# Designing a minibinder for an HTH marR-type domain-containing protein

Target sequence: MDFLLFYDSKKKGDTMTYLEKWFDFNRRQKEIESLLEETIAQQSEQSLTLKEFYLLYYLDLAEEKSLRQIDLPDKLHLSPSAVSRMVARLEAKNCGLLSRMCCHQDRRSSFICLTNDGQKTLASLQKTVEESLEAGLDFLI

Starting binder: SEEAEELRSMISEVIATGRRVLREIEEVLGDSEEGRELKEEVKLAFFAIYKALLRELLGVLAAEQ

Structure prediction before any mutation:
Amino acid sequence: MDFLLFYDSKKKGDTMTYLEKWFDFNRRQKEIESLLEETIAQQSEQSLTLKEFYLLYYLDLAEEKSLRQIDLPDKLHLSPSAVSRMVARLEAKNCGLLSRMCCHQDRRSSFICLTNDGQKTLASLQKTVEESLEAGLDFLI
Amino acid sequence: SEEAEELRSMISEVIATGRRVLREIEEVLGDSEEGRELKEEVKLAFFAIYKALLRELLGVLAAEQ
Repeated sequence: MDFLLFYDSKKKGDTMTYLEKWFDFNRRQKEIESLLEETIAQQSEQSLTLKEFYLLYYLDLAEEKSLRQIDLPDKLHLSPSAVSRMVARLEAKNCGLLSRMCCHQDRRSSFICLTNDGQKTLASLQKTVEESLEAGLDFLI
Repeated sequence: SEEAEELRSMISEVIATGRRVLREIEEVLGDSEEGRELKEEVKLAFFAIYKALLRELLGVLAAEQ
């Protein structure tokens, strides 16, 4: 048993099965996500989750800093109900990072837009998040 | 704070240094098995150093709140 564990820890690259490569990648990717989750929660007054940070980021990149709520489940890999709860939390009066009260062309689609406070919150986190991703992608992946 | 700024500078330097070391290994050893093994060890070492520095920075920033 110890030899196989030692051998497995030394076995990299060419000799790994694809399932072993997948589990190794997934473990490393989860480590990066855990580090980001901790950093974002600690450095934001709202104790944001990683997915909430991603939503702010996607809104900041979007035209007019807005997206249709119906498009968010696929972008975030979340259920529609999870997205709805997330948007409600971030729009709440004590948070104010998002708003549904933005002007849009399609009245039947609920648009979500990034507020000024949302932009400030994103900006305050972005350098440290970028550095963590840089380190993770360059050194762990 | 001055301590936080020093830690941010150290973090940037660690990342830049890690990249430079990995490029040098690639230049000398390429895609050899020895090169891949050495790069893996170096990557893990630099990531560990980065994590330690990030934890220090987060601790300093928490104390300043």

All structures and outcomes here come from computation, not experiment.

## Trial 1

Problem: Binder Arg19 forms salt bridges with target Glu134 and Asp138, while binder Phe47 rests against target Glu31, Leu35, Ala135, Gly136, Phe139 and Leu140. What do R19W and F47Y do?

Solution: They are predicted to diminish binding, and no reliable pose emerges. Losing the charge pairs or burying a hydroxyl could be responsible.

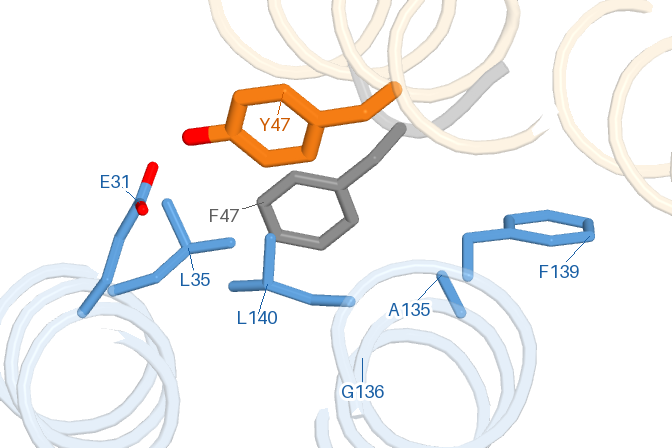
F47Y overlaid on the earlier pose near target Leu35 and Phe139, with the old side chain gray, the new orange and target residues blue. Each close-up shows one of several predicted models, with close polar atoms joined by dashes; the text follows the consensus of the predictions, so the two can differ.

## Trial 2

Problem: Binder Ile15 lies against target Glu134, and binder Gly18 grazes target Phe139. How do I15V and G18L fare?

Solution: The result is a predicted loss, with uncertain docking. Valine may cover too little surface, or leucine may crowd Phe139.

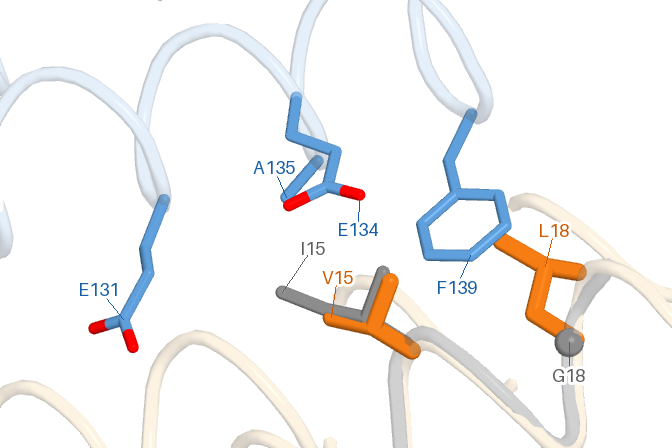
I15V and G18L overlaid on the earlier pose, near target Glu134 and Phe139.

## Trial 3

Problem: Binder Arg8 hydrogen-bonds to target Thr128, and binder Arg55 pairs with target Glu38. What follows from R8G and R55E?

Solution: Predicted binding is essentially unchanged, so neither is kept. Gly8 makes no lasting contact and Glu55 faces a like charge, though binder Leu58 now meets Glu38. Neither arginine seems essential here.

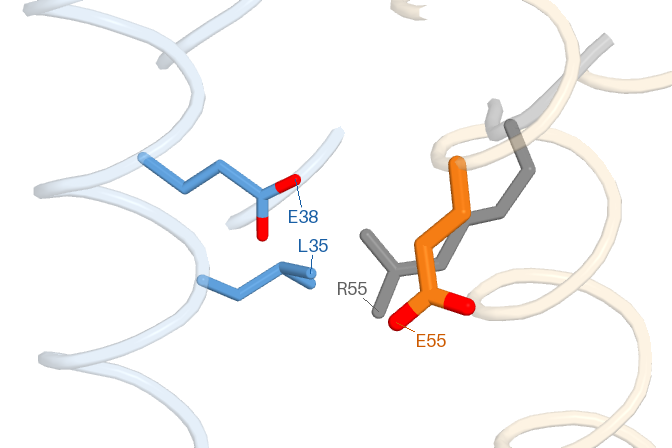
R55E beside target Leu35 and Glu38.

## Trial 4

Problem: Binder Phe46 touches target Phe139, and binder Ala62 just reaches target Gln42. Do F46Y and A62Q matter?

Solution: Predicted binding holds level, and the working design stays. Tyr46 retains the ring contact and Gln62 hydrogen-bonds to Gln42, perhaps gaining little over bonding to water.

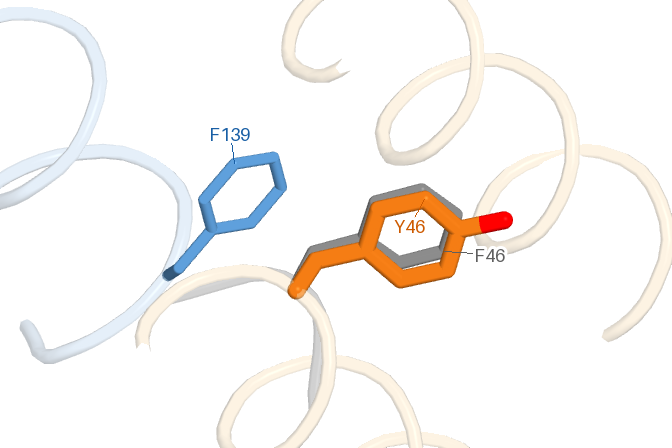
F46Y beside target Phe139.

## Trial 5

Problem: Binder Ile15 contacts target Glu134, and binder Glu40 forms a salt bridge with target Arg28. What about I15V with E40M?

Solution: A predicted loss follows, without a dependable pose. Methionine cannot pair with Arg28, but I15V, shared with trial 2, is also suspect.

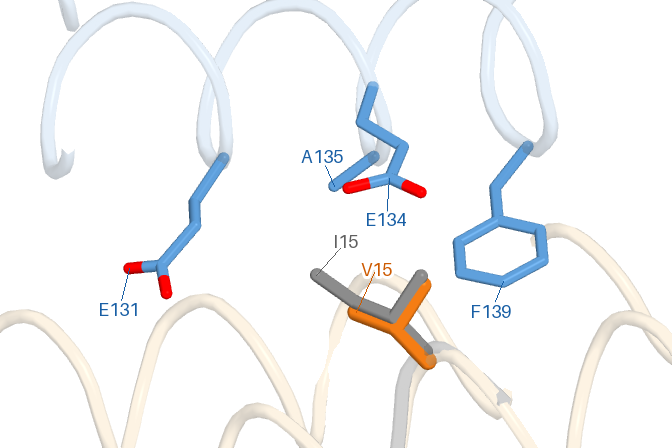
I15V overlaid on the earlier pose, near target Glu134 and Phe139.

## Trial 6

Problem: Binder Glu40 pairs with target Arg28; binder Lys51 pairs with target Glu31 and touches Leu35. How do E40L and K51F affect binding?

Solution: They are predicted to diminish it, leaving the placement unresolved. Hydrophobic replacements probably strand both target charges without partners.

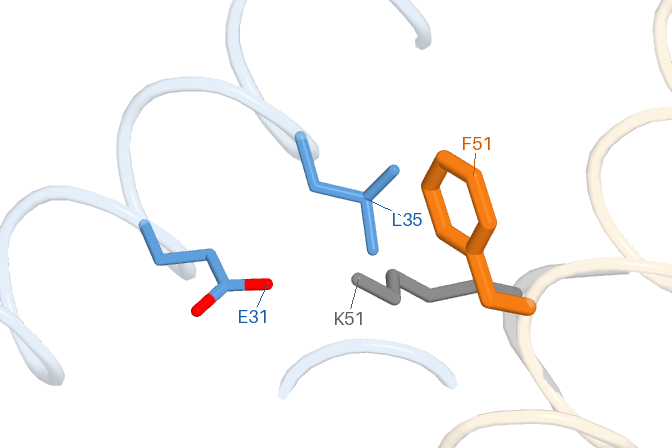
K51F overlaid on the earlier pose, near target Glu31 and Leu35.

## Trial 7

Problem: Binder Arg8 bonds to target Thr128, and binder Ile11 brushes target Glu131. What happens with R8V and I11V?

Solution: This pair brings a predicted loss and no trustworthy pose. Since trial 3 tolerates removing Arg8, shortening Ile11 or adding valines, which suit helices poorly, may matter more.

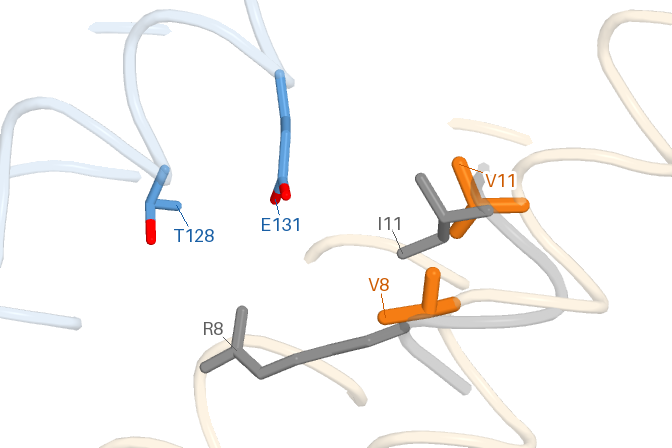
R8V and I11V near target Thr128 and Glu131.

## Trial 8

Problem: Binder Arg19 pairs with target Glu134 and Asp138, and binder Lys51 with target Glu31. What comes of R19W and K51S?

Solution: Binding is predicted to diminish, and the docking is unclear. Both substitutions remove positive charge, which this acidic surface likely favors.

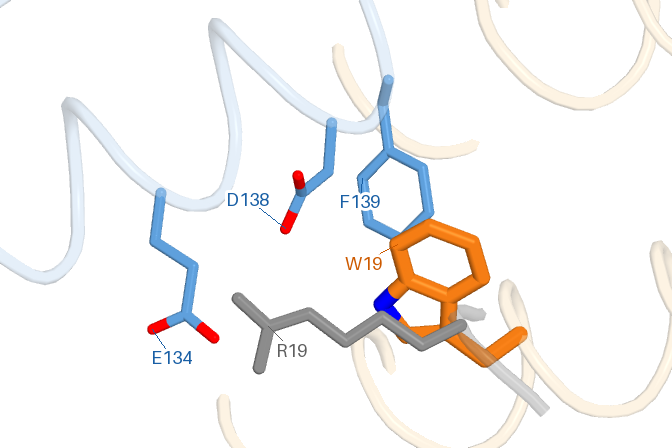
R19W near target Glu134, Asp138 and Phe139.

## Trial 9

Problem: Binder Tyr50 touches target Leu35, Ser132 and Ala135, hydrogen-bonding to Ser132. Binder Arg55 pairs with target Glu38. What do Y50L and R55H bring?

Solution: A large predicted gain makes this the working design. Leu50 nestles against Ala135 and target Phe139, and His55 hydrogen-bonds to Glu38. Binder Ile15 also reaches Phe139, while binder Leu54 leaves Leu35. Leucine may let the nonpolar surfaces fit better, though neither substitution is tested alone.

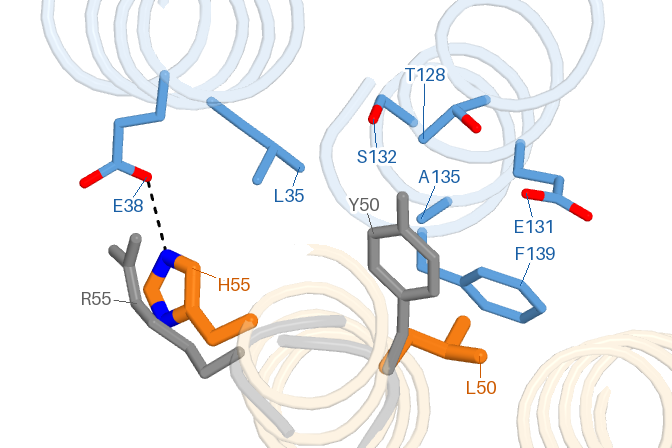
Y50L and R55H with target Glu38, Ser132, Ala135 and Phe139.

## Trial 10

Problem: Binder Phe47 occupies the patch around target Leu35 and Phe139, and binder Leu58 lies against target Thr39, Gln42 and Gln43. How do F47W and L58A fare?

Solution: They are predicted to boost binding, and both join the working design. Trp47 keeps the patch contacts and hydrogen-bonds to target Glu31, plausibly through its ring NH. Ala58 only skims its neighbors, perhaps making room, as binder Leu54 gains target Leu35 and Ser132.

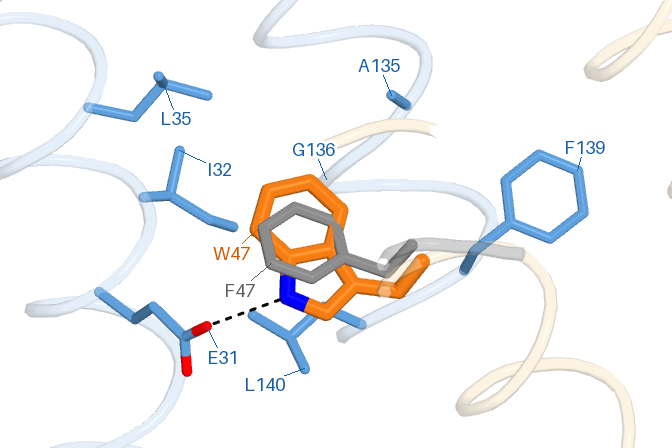
F47W among target Glu31, Leu35, Ala135, Phe139 and Leu140.

## Trial 11

Problem: Binder Leu50 contacts target Ala135 and Phe139, and binder Leu61 meets target Gln43. What is the effect of L50V and L61Y?

Solution: The predicted loss is large. Tyr61 still meets Gln43, but Val50 and binder Trp47 both lose Phe139, suggesting that valine is too short to hold this cluster together.

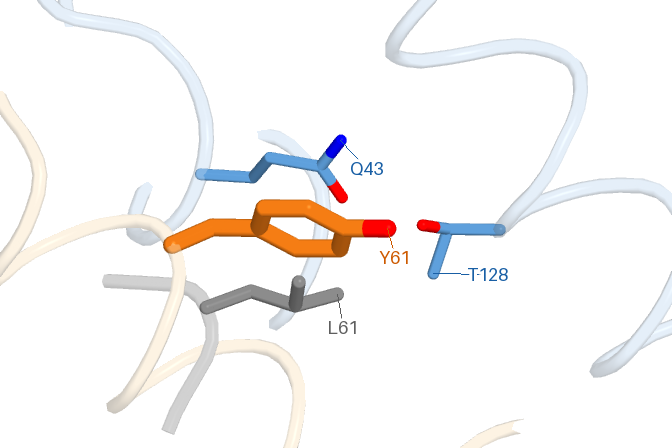
L61Y with target Gln43 and Thr128.

## Trial 12

Problem: Binder Leu54 sits against target Leu35, Glu131 and Ser132, and binder Leu61 against target Gln43. What do L54Y and L61E change?

Solution: They are predicted to diminish binding sharply, with no credible pose. Tyrosine may overfill its space, or glutamate may sacrifice useful packing.

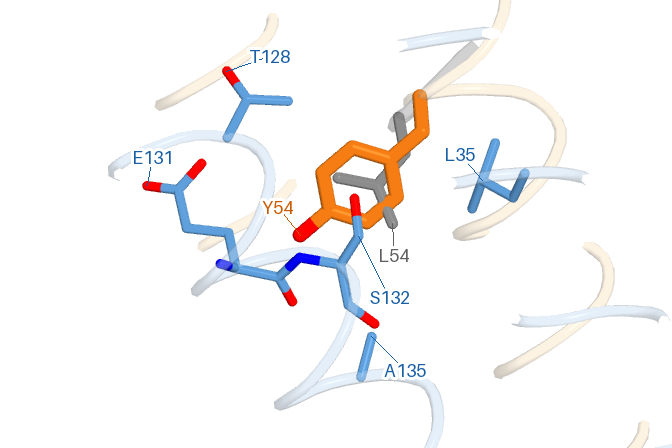
L54Y near target Leu35, Glu131 and Ser132.

## Trial 13

Problem: Binder Arg19 bridges target Glu134 and Asp138, while binder Arg36 hardly reaches target Asp14. What follows from R19F and R36E?

Solution: A large predicted loss results. The binder shifts, Phe19 settles against Asp138 and target Phe139, and Glu36 finds no stable partner. As with tryptophan, a ring at 19 seems a poor exchange for salt bridges.

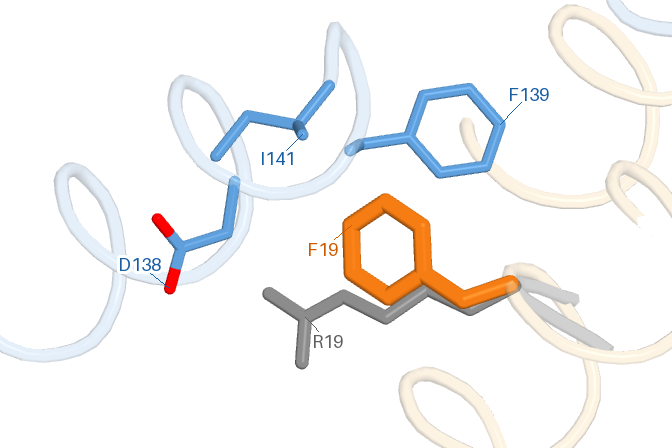
R19F near target Asp138, Phe139 and Ile141, with the old binder overlaid on the new pose.

## Trial 14

Problem: Binder Leu44 skims target Arg28, Phe139 and Leu140, and binder Leu50 contacts target Ala135 and Phe139. How do L44Y and L50R fare?

Solution: Predicted binding falls steeply, and the pose is indeterminate. Burying arginine's charge is likely costly, and tyrosine may add crowding.

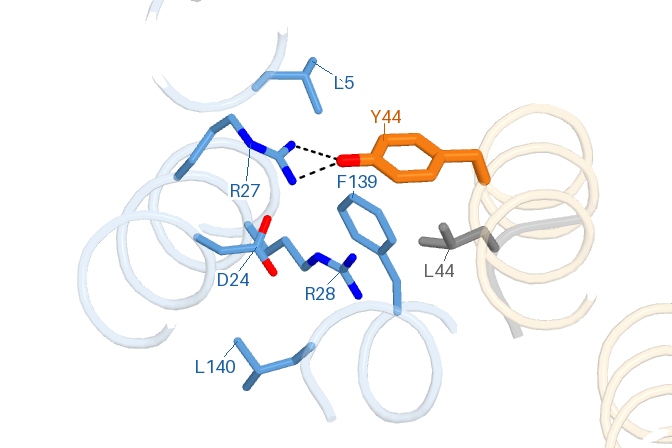
L44Y near target Arg28, Phe139 and Leu140.

## Trial 15

Problem: Binder Ile15 touches target Glu134 and Phe139; binder Trp47 covers the hydrophobic patch and bonds to target Glu31. What about I15K with W47F?

Solution: Together they give a predicted loss. Lys15 adds a salt bridge to Glu134, but Phe47 lacks the Glu31 hydrogen bond and Phe139 contact, and binder Lys51 loses its Glu31 pairing. This supports a role for tryptophan without isolating it.

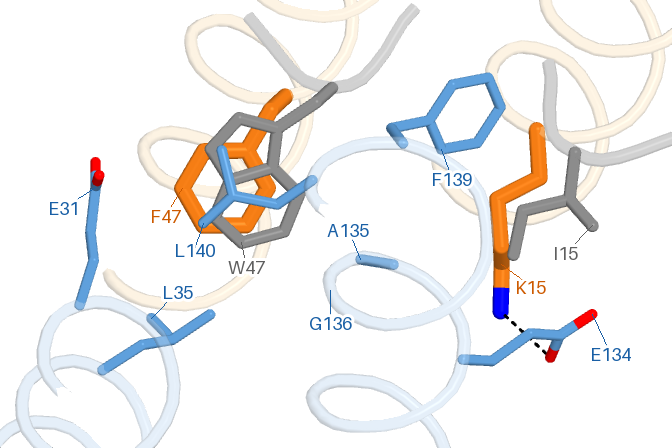
W47F and I15K with target Glu31, Glu134 and Phe139.

## Trial 16

Problem: Binder Arg8 now touches target Lys127, bonds to Thr128 and pairs with Glu131. Binder Glu40 pairs with target Arg28. What do R8Q and E40D do?

Solution: The pair is predicted to diminish binding. Gln8 keeps only Lys127, and Asp40, probably too short for Arg28, has no persistent contact.

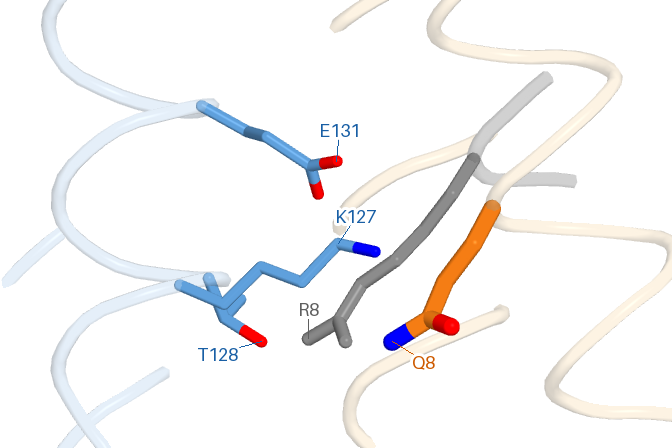
R8Q with target Lys127, Thr128 and Glu131.

## What the target wants

The best design, from trial 10, carries F47W, Y50L, R55H and L58A, with a confidently modelled interface and a large predicted gain over the start.

Final binder: SEEAEELRSMISEVIATGRRVLREIEEVLGDSEEGRELKEEVKLAFWAILKALLHELAGVLAAEQ

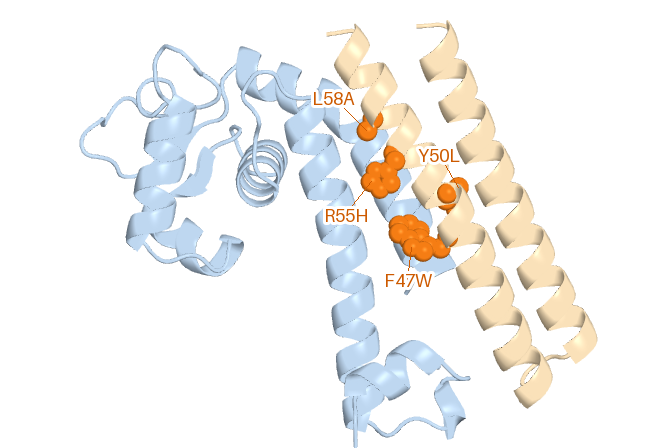
The final complex, with the target pale blue, the binder pale orange and changed side chains as orange spheres.

Because substitutions come in pairs, individual preferences remain inferences. The predictions favor a hydrophobic center against target Leu35, Ala135, Phe139 and Leu140. Binder Trp47 supplies a broad ring and a hydrogen bond to target Glu31, Leu50 and Leu54 provide medium-sized aliphatic packing, and Ile15, Leu22 and Phe46 help surround Phe139.

Around that center, they favor long, complementary charges: binder Arg19 for target Glu134 and Asp138, Glu40 for target Arg28, Lys51 for target Glu31 and, less certainly, Arg8 for target Glu131. Binder positions 55, 58 and 62 appear more forgiving.

The predictions argue against aromatics at binder position 19, valine at 15 or 50, arginine at 50, tyrosine at 44 or 54, and shortening or neutralizing the side chains at 40 and 51.